Biochemist: The target is a Bacillota protein containing a resolvase/invertase-type recombinase catalytic domain.

Target sequence: MKAVYYYRGRTGSAGFLLPEDMALLKRLFAHGSLPPKAQLRGKRCWLYLRVNTNNPAADEIGISGQDTYLRQFAEENSLQIVGVYKDYMCGWDLRRPSLRFLAREAAEKKMDYILSCKQDRIYRGHDLRGLLQYEDHMHALGVDILYPFEQD

Starting minibinder: SEVEDHARLVAAARVWIADETKSVKKLMKKDPERGEPALKVLKRNQKKLKGMEDELEEMEAAQ

Folding the sequences together gives this model.
């Protein structure tokens, strides 16, 4: 269903939302449903864990907690964990070594999913189009990034 | 242009956040147990919007 949304901005501007902008906003703000368990069963996943050790207070949950939550999700969905990346860098750089590594592994067909607790573990910066482009690049390589605890 | 495309996305995000704010306020009144997680999501989305607005200001200043 194509939806045309009417809005009024704070500055008094008004207009209708384009469907493509709505799709982007859903990816950024709504974080839709996860694939059904039947689709996940037996698939291979990497766990991605990240904290910024230079500003630990900015991260709500540490490496150990992220690992626990993601392993529980993988077990509940019969996912095969084939790798874990522990990243100790801030999330402002989409070109950091961890994300390049995961793209290389994806290009070599070494996983089906990447599990990250929340989207902000992958990226915390302001280039949100760049984040969506990274997700699209991984998808084209056959890898979807799942955020099982985004809503928590 | 890139600036115009981003400005359009920011405007759309403001509408989304305004609607989400209304929805969360209603949910908090009716069912606080479900409202609290929704409020946490709203605050996280508000931070994302602020970042988008800051980036737009930087892009406009560079023109």
């Amino acid at each position: 269903m194509k939806a045309v949304y009417y809005y009024r901005g704070r500055t008094g501007s008004a207009g209708f939302l384009l469907p493509e902008d709505m799709a982007l906003l859903k990816r950024l703000f709504a974080h839709g449903s996860l694939p059904p368990k039947a689709q996940l069963r037996g698939k291979r996943c990497w766990l991605y864990l990240r904290v910024n050790t230079n500003n630990p207070a900015a991260d709500e949950i540490g490496i150990s907690g992220q690992d626990t939550y993601l392993r529980q999700f993988a077990e509940e969905n019969s996912l095969q964990i084939v790798g874990v990346y522990k990243d100790y860098m801030c999330g402002w750089d989409l070109r950091r070594p961890s994300l390049r590594f995961l793209a290389r592994e994806a290009a070599e067909k070494k996983m089906d999913y990447i599990l990250s607790c929340k989207q902000d573990r992958i990226y915390r910066g302001h280039d949100l189009r760049g984040l969506l482009q990274y997700e699209d690049h991984m998808h084209a390589l056959g890898v979807d990034i799942l955020y099982p605890f985004e809503q928590d | 242009s890139e600036v115009e495309d981003h400005a359009r996305l920011v405007a759309a995000a403001r509408v989304w956040i305004a609607d989400e704010t209304k929805s969360v306020k209603k949910l908090m009144k009716k069912d606080p147990e479900r409202g609290e997680p929704a409020l946490k999501v709203l605050k996280r989305n508000q931070k994302k919007l602020k970042g988008m607005e800051d980036e737009l200001e930087e892009m406009e200043a560079a023109q």

Where does the binder sit?

Structural biologist: Its two helices cover a hydrophobic patch around target Leu25 and Phe29, bordered by loops carrying charged residues. All structures and binding effects here are computed predictions rather than experimental measurements.

Biochemist: With the starting binder as the reference, what do Asp5Glu, Trp16Phe and Asn45His do?

Structural biologist: Asp5 grazes target Arg129, Trp16 lies across target Met22, Leu25, Lys26, Phe29 and Ala30, and Asn45 touches target Phe29 and hydrogen-bonds to its backbone. Predicted affinity is about unchanged, so the reference stays. The binder shifts, losing the Ala30 contact and that hydrogen bond, while Glu5 forms a possibly compensating salt bridge with Arg129.

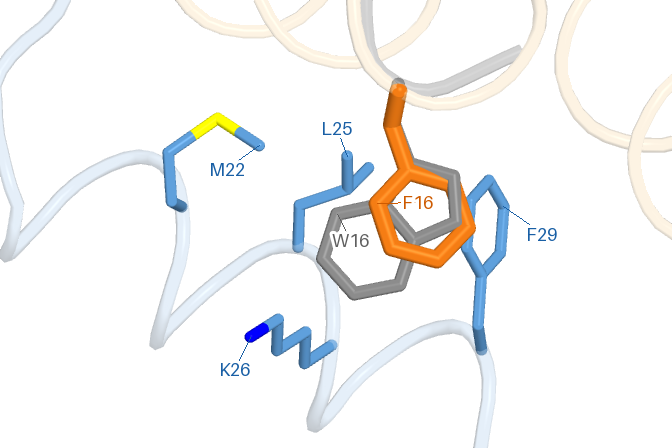
Trp16Phe beside target Met22, Leu25, Lys26 and Phe29, with the old side chain gray, the new one orange and target residues blue. In every panel, a dashed line is a polar contact in that particular model; a bond that most other predictions lack is treated as absent in the text.

Biochemist: What about Ile17Tyr, Asn45Ile and Met52Leu?

Structural biologist: Ile17 and Asn45 both meet target Phe29, and Met52 rests on target Leu128. Predicted affinity falls sharply. No reliable pose emerges, so the cause is uncertain, though isoleucine cannot make asparagine's side-chain hydrogen bond.

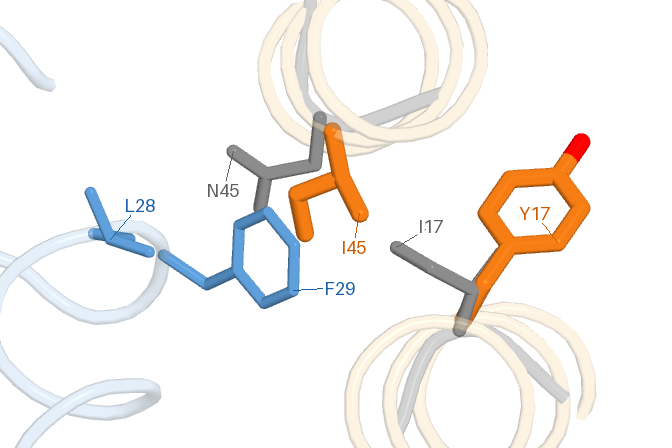
Asn45Ile and Ile17Tyr, overlaid on the reference pose near target Leu28 and Phe29.

Biochemist: And Lys48Asp?

Structural biologist: Lys48 touches target Phe29 and hydrogen-bonds to the target's His31 and Leu28 backbone. The mutation is expected to hurt. Aspartate loses those contacts and sits near target Glu150, where the negative charges probably repel.

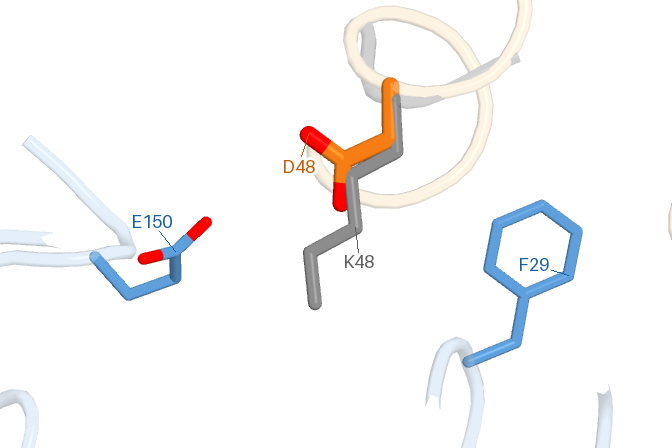
Lys48Asp near target Phe29 and Glu150.

Biochemist: How does Val41Gln fare?

Structural biologist: Val41 only brushes target Phe29 and Gln151. Predicted affinity increases, and this design becomes the reference. Glutamine brushes the same residues plus target Glu150. A polar side chain may suit this edge, but such light contacts explain little.

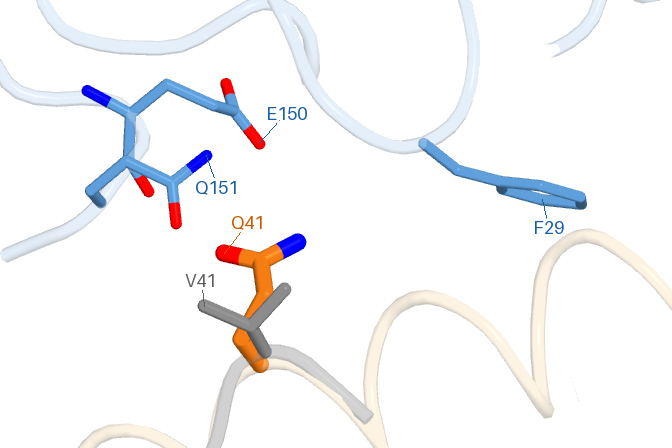
Val41Gln with target Phe29, Glu150 and Gln151.

Biochemist: What happens with Trp16Tyr?

Structural biologist: Trp16 spans the target patch from Met22 to Ala30. Predicted affinity decreases. In a shifted pose, tyrosine keeps the other contacts but misses Ala30; its smaller ring and polar hydroxyl may cover this surface less well.

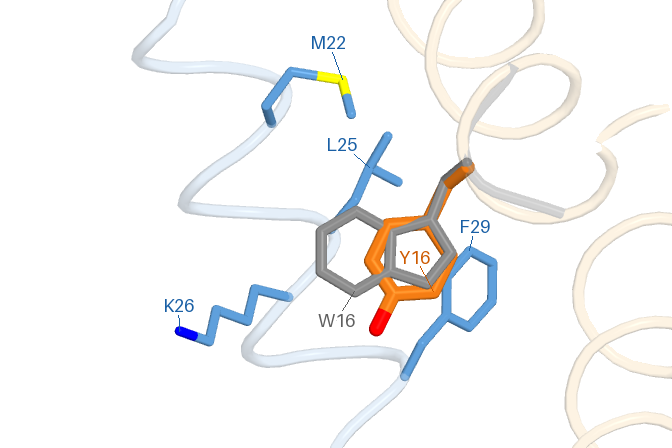
Trp16Tyr against target Met22, Leu25, Lys26 and Phe29.

Biochemist: And Asp5Glu with Asn45Phe?

Structural biologist: In this reference, Asp5 has a backbone hydrogen bond with target Arg129, and Asn45 bonds to target Phe29's backbone. This design is much less likely to bind, by the model. The binder moves and Glu5 again pairs with Arg129, while Phe45 touches Phe29 without hydrogen-bonding. Replacing that bond with bulk may be costly, though neither mutation is isolated.

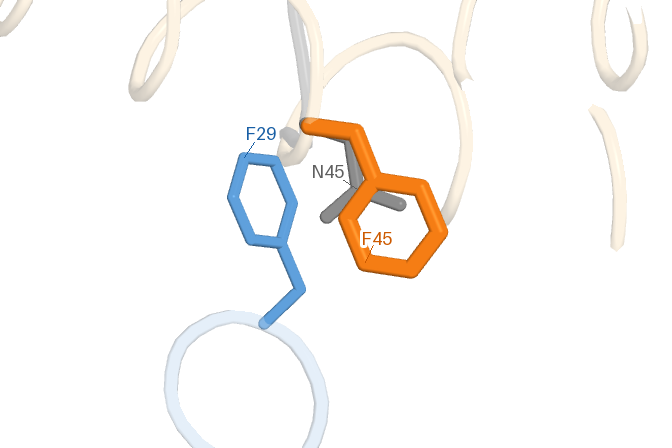
Asn45Phe beside target Phe29.

Biochemist: What about Trp16Tyr with Asn45Asp?

Structural biologist: Both original residues touch target Phe29, Trp16 as part of its broad footprint. Predicted affinity falls steeply. The pose shifts, Tyr16 reaches only target Leu25 and Phe29, and Asp45 lacks the backbone bond. The loss exceeds that of Trp16Tyr alone, plausibly because aspartate cannot donate a hydrogen bond to a carbonyl.

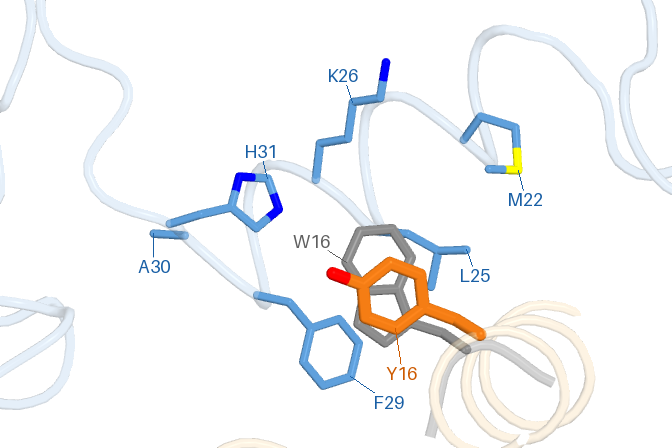
Trp16Tyr amid target Met22, Leu25, Lys26, Phe29, Ala30 and His31.

Biochemist: What do His6Tyr, Lys47Arg and Glu55Ile do?

Structural biologist: His6 grazes target Arg129, Lys47 has no stable partner, and Glu55 lies near the similarly charged target Asp127. Together the mutations are expected to help, and all three enter the reference. With the binder repositioned, Tyr6 meets target His126, and Arg47 bonds to target Gln151's backbone and touches target Asp152, despite nearby target Lys118. Ile55 nestles against target Trp92, Arg124 and Gly125. Binder Gln41 also gains a bond to target Phe29's backbone, and binder Lys48 a salt bridge with target Glu150. Trading repulsion for hydrophobic packing may contribute, but the credit belongs to the set.

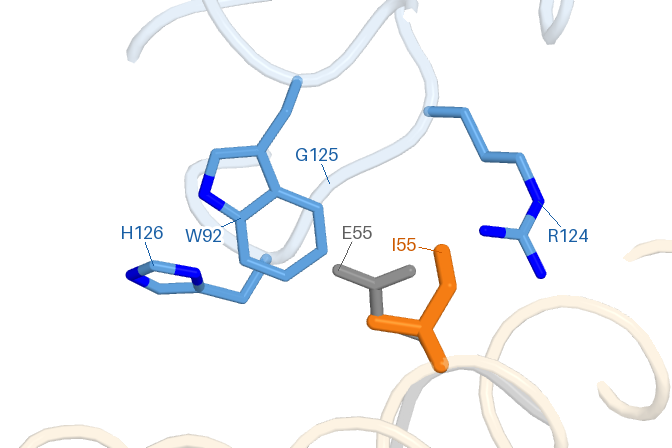
Glu55Ile with target Trp92, Arg124, Gly125 and His126.

Biochemist: And Ala7Thr with Lys50Gln?

Structural biologist: Ala7 lightly touches target Tyr7, while Lys50 has no lasting contact. Predicted affinity rises, making this the reference. Neither new residue steadily engages the target, so the contacts leave the gain unexplained.

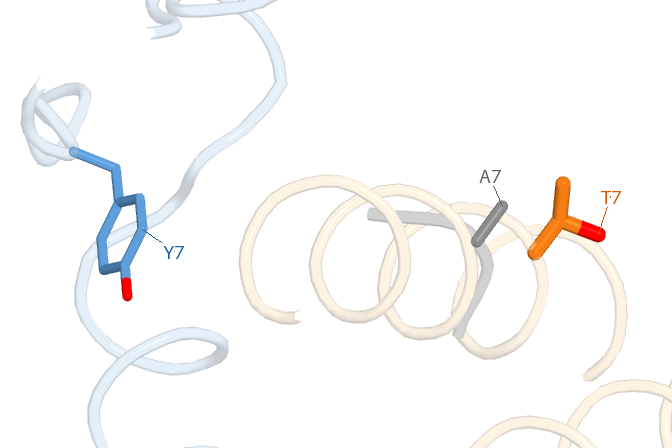
Ala7Thr near target Tyr7.

Biochemist: How about Trp16Ile, Met52Val and Ile55Trp?

Structural biologist: Trp16 covers the central patch, Met52 skims target Leu25, Leu28 and Leu128, and Ile55 contacts target Trp92, Arg124, Gly125 and His126. The combination is predicted to be very harmful. The binder cannot be placed reliably. Lost coverage at 16 and crowding at 55 are both possible reasons.

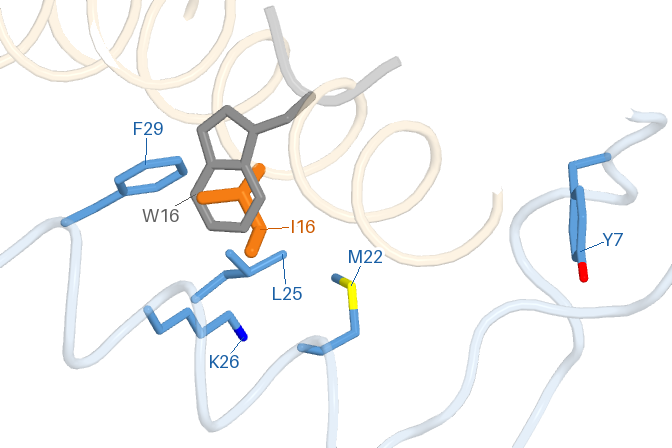
Trp16Ile with target Tyr7, Met22, Leu25, Lys26 and Phe29.

Biochemist: What comes of Tyr6Gln, Asp19Trp and Arg44His?

Structural biologist: Tyr6 rests on target His126 and Arg44 on target Gln151; Asp19 has no regular partner. Predicted affinity decreases greatly. Gln6 hardly reaches His126, Trp19 meets target Met1, and His44 touches target Glu150 and Gln151. Binder Ile55 also loses target Arg124, so looser packing along that loop may outweigh the additions.

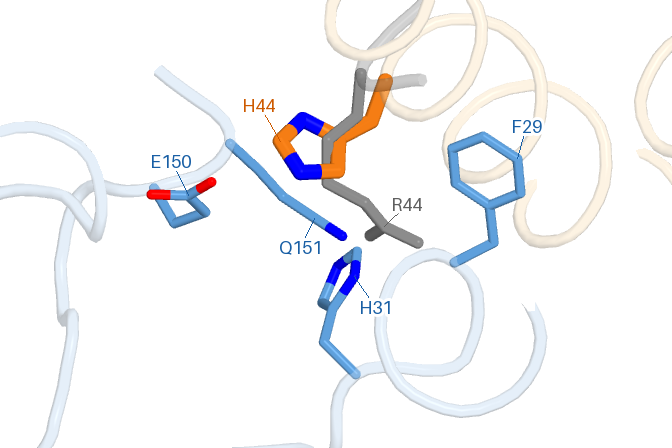
Arg44His near target Phe29, His31, Glu150 and Gln151.

Biochemist: And Asp19Asn alone?

Structural biologist: Asp19 makes no persistent target contact. The mutation is predicted to be harmless, and the reference stays. Asparagine finds no partner either, suggesting the charge matters little.

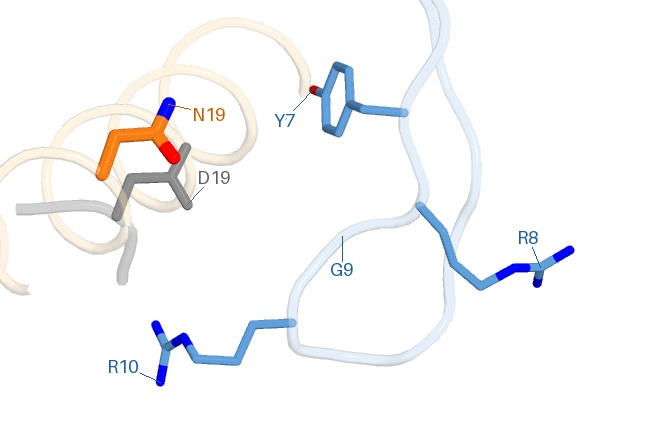
Asp19Asn with target Tyr7, Arg8, Gly9 and Arg10.

Biochemist: What about Lys22Asp with Ile55Phe?

Structural biologist: Lys22 has no stable contact, while Ile55 sits against target Trp92 and the Arg124 loop. Predicted affinity falls a long way. Asp22 remains unengaged, and Phe55 keeps target Trp92, Gly125 and His126 but loses Arg124. A flat ring may fit poorly there, although the charge reversal could also contribute.

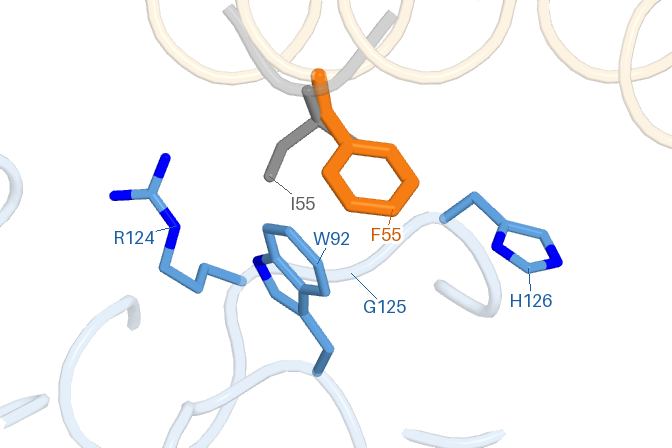
Ile55Phe against target Trp92, Arg124, Gly125 and His126.

Biochemist: And Ala18Gly with Ile55Leu?

Structural biologist: Ala18 lacks a steady partner, and Ile55 occupies that same niche. The pair is expected to hurt. Leucine also misses target Arg124, even as binder Glu58 reaches target Trp92. Isoleucine's branching may fit better, or Gly18, still without contacts, may destabilize its helix.

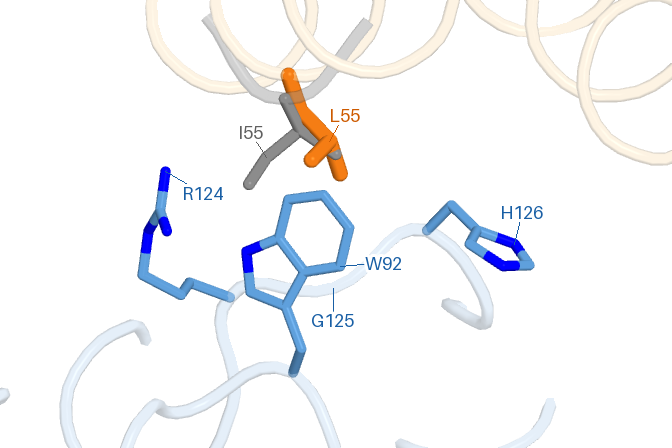
Ile55Leu beside target Trp92, Arg124, Gly125 and His126.

Biochemist: What does Ile55Gln do by itself?

Structural biologist: It replaces the side chain lying against target Trp92 and Arg124 through His126. By the model, binding becomes far less likely. Glutamine merely grazes target His126 and Asp127, the pose shifts, and binder Arg47 loses its bond to target Gln151. This single mutation suggests that hydrophobic packing at 55 helps position the binder.

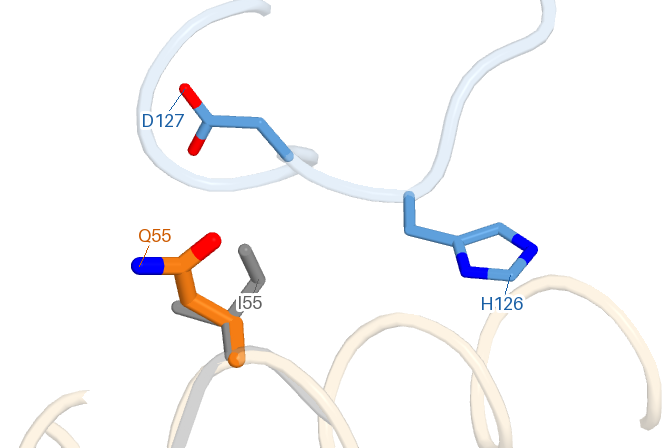
Ile55Gln near target His126 and Asp127.

Biochemist: And Asp19Lys?

Structural biologist: Asp19 has no consistent hold on the target. Predicted affinity stays about level, and the reference is kept. Lysine is similarly unengaged, which probably explains the tolerance for either charge.

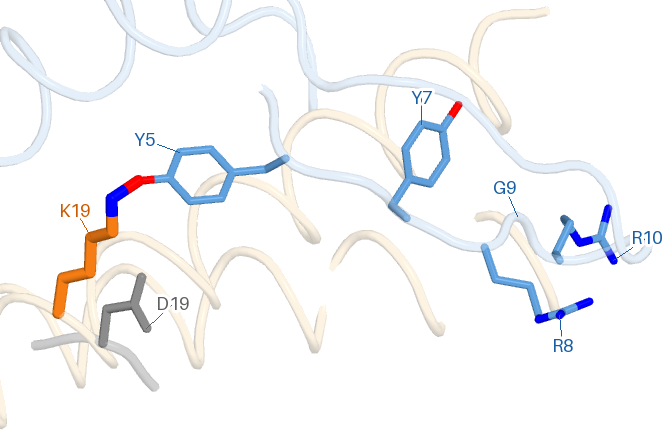
Asp19Lys with target Tyr5, Tyr7, Arg8, Gly9 and Arg10.

Biochemist: Which design is best overall?

Structural biologist: The one carrying His6Tyr, Ala7Thr, Val41Gln, Lys47Arg, Lys50Gln and Glu55Ile. Its predicted affinity is far above the starting binder's, and its interface is confidently modelled.

Final sequence: SEVEDYTRLVAAARVWIADETKSVKKLMKKDPERGEPALKQLKRNQRKLQGMEDILEEMEAAQ

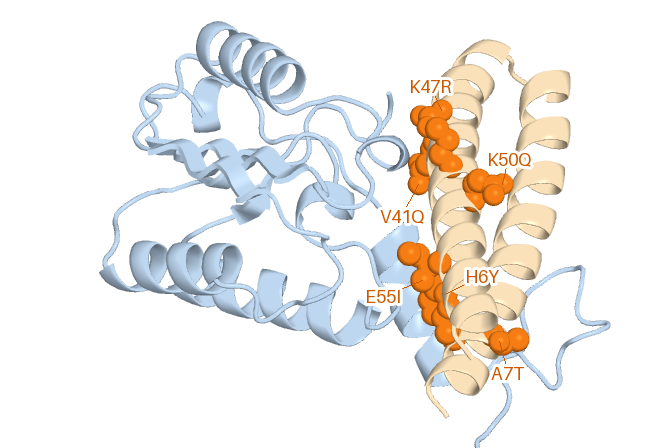
The final complex, with the target pale blue, the binder pale orange and side chains changed from the start as orange spheres.

Biochemist: So what does this target want from a binder?

Structural biologist: The predictions favor a hydrophobic center, with binder Leu9, Ala13, Trp16 and Ile17 covering target Leu25 and Phe29, and tryptophan preferred to tyrosine at 16. Around it they favor hydrogen-bond donors: binder Gln41 and Asn45 for target Phe29's backbone, and binder Arg47 for target Gln151's. Positive side chains at binder positions 8 and 48 pair with target Asp21 and Glu150. At the neighboring patch, they favor binder Ile55 against target Trp92 and the Arg124 loop, with binder Tyr6 on target His126.

They argue against aspartate at 48 and glutamine at 55. Less certainly, because other mutations came along, they also disfavor aromatic residues or leucine at 55, and hydrophobic or acidic residues at 45. Changing only the charge at binder position 19 makes little predicted difference.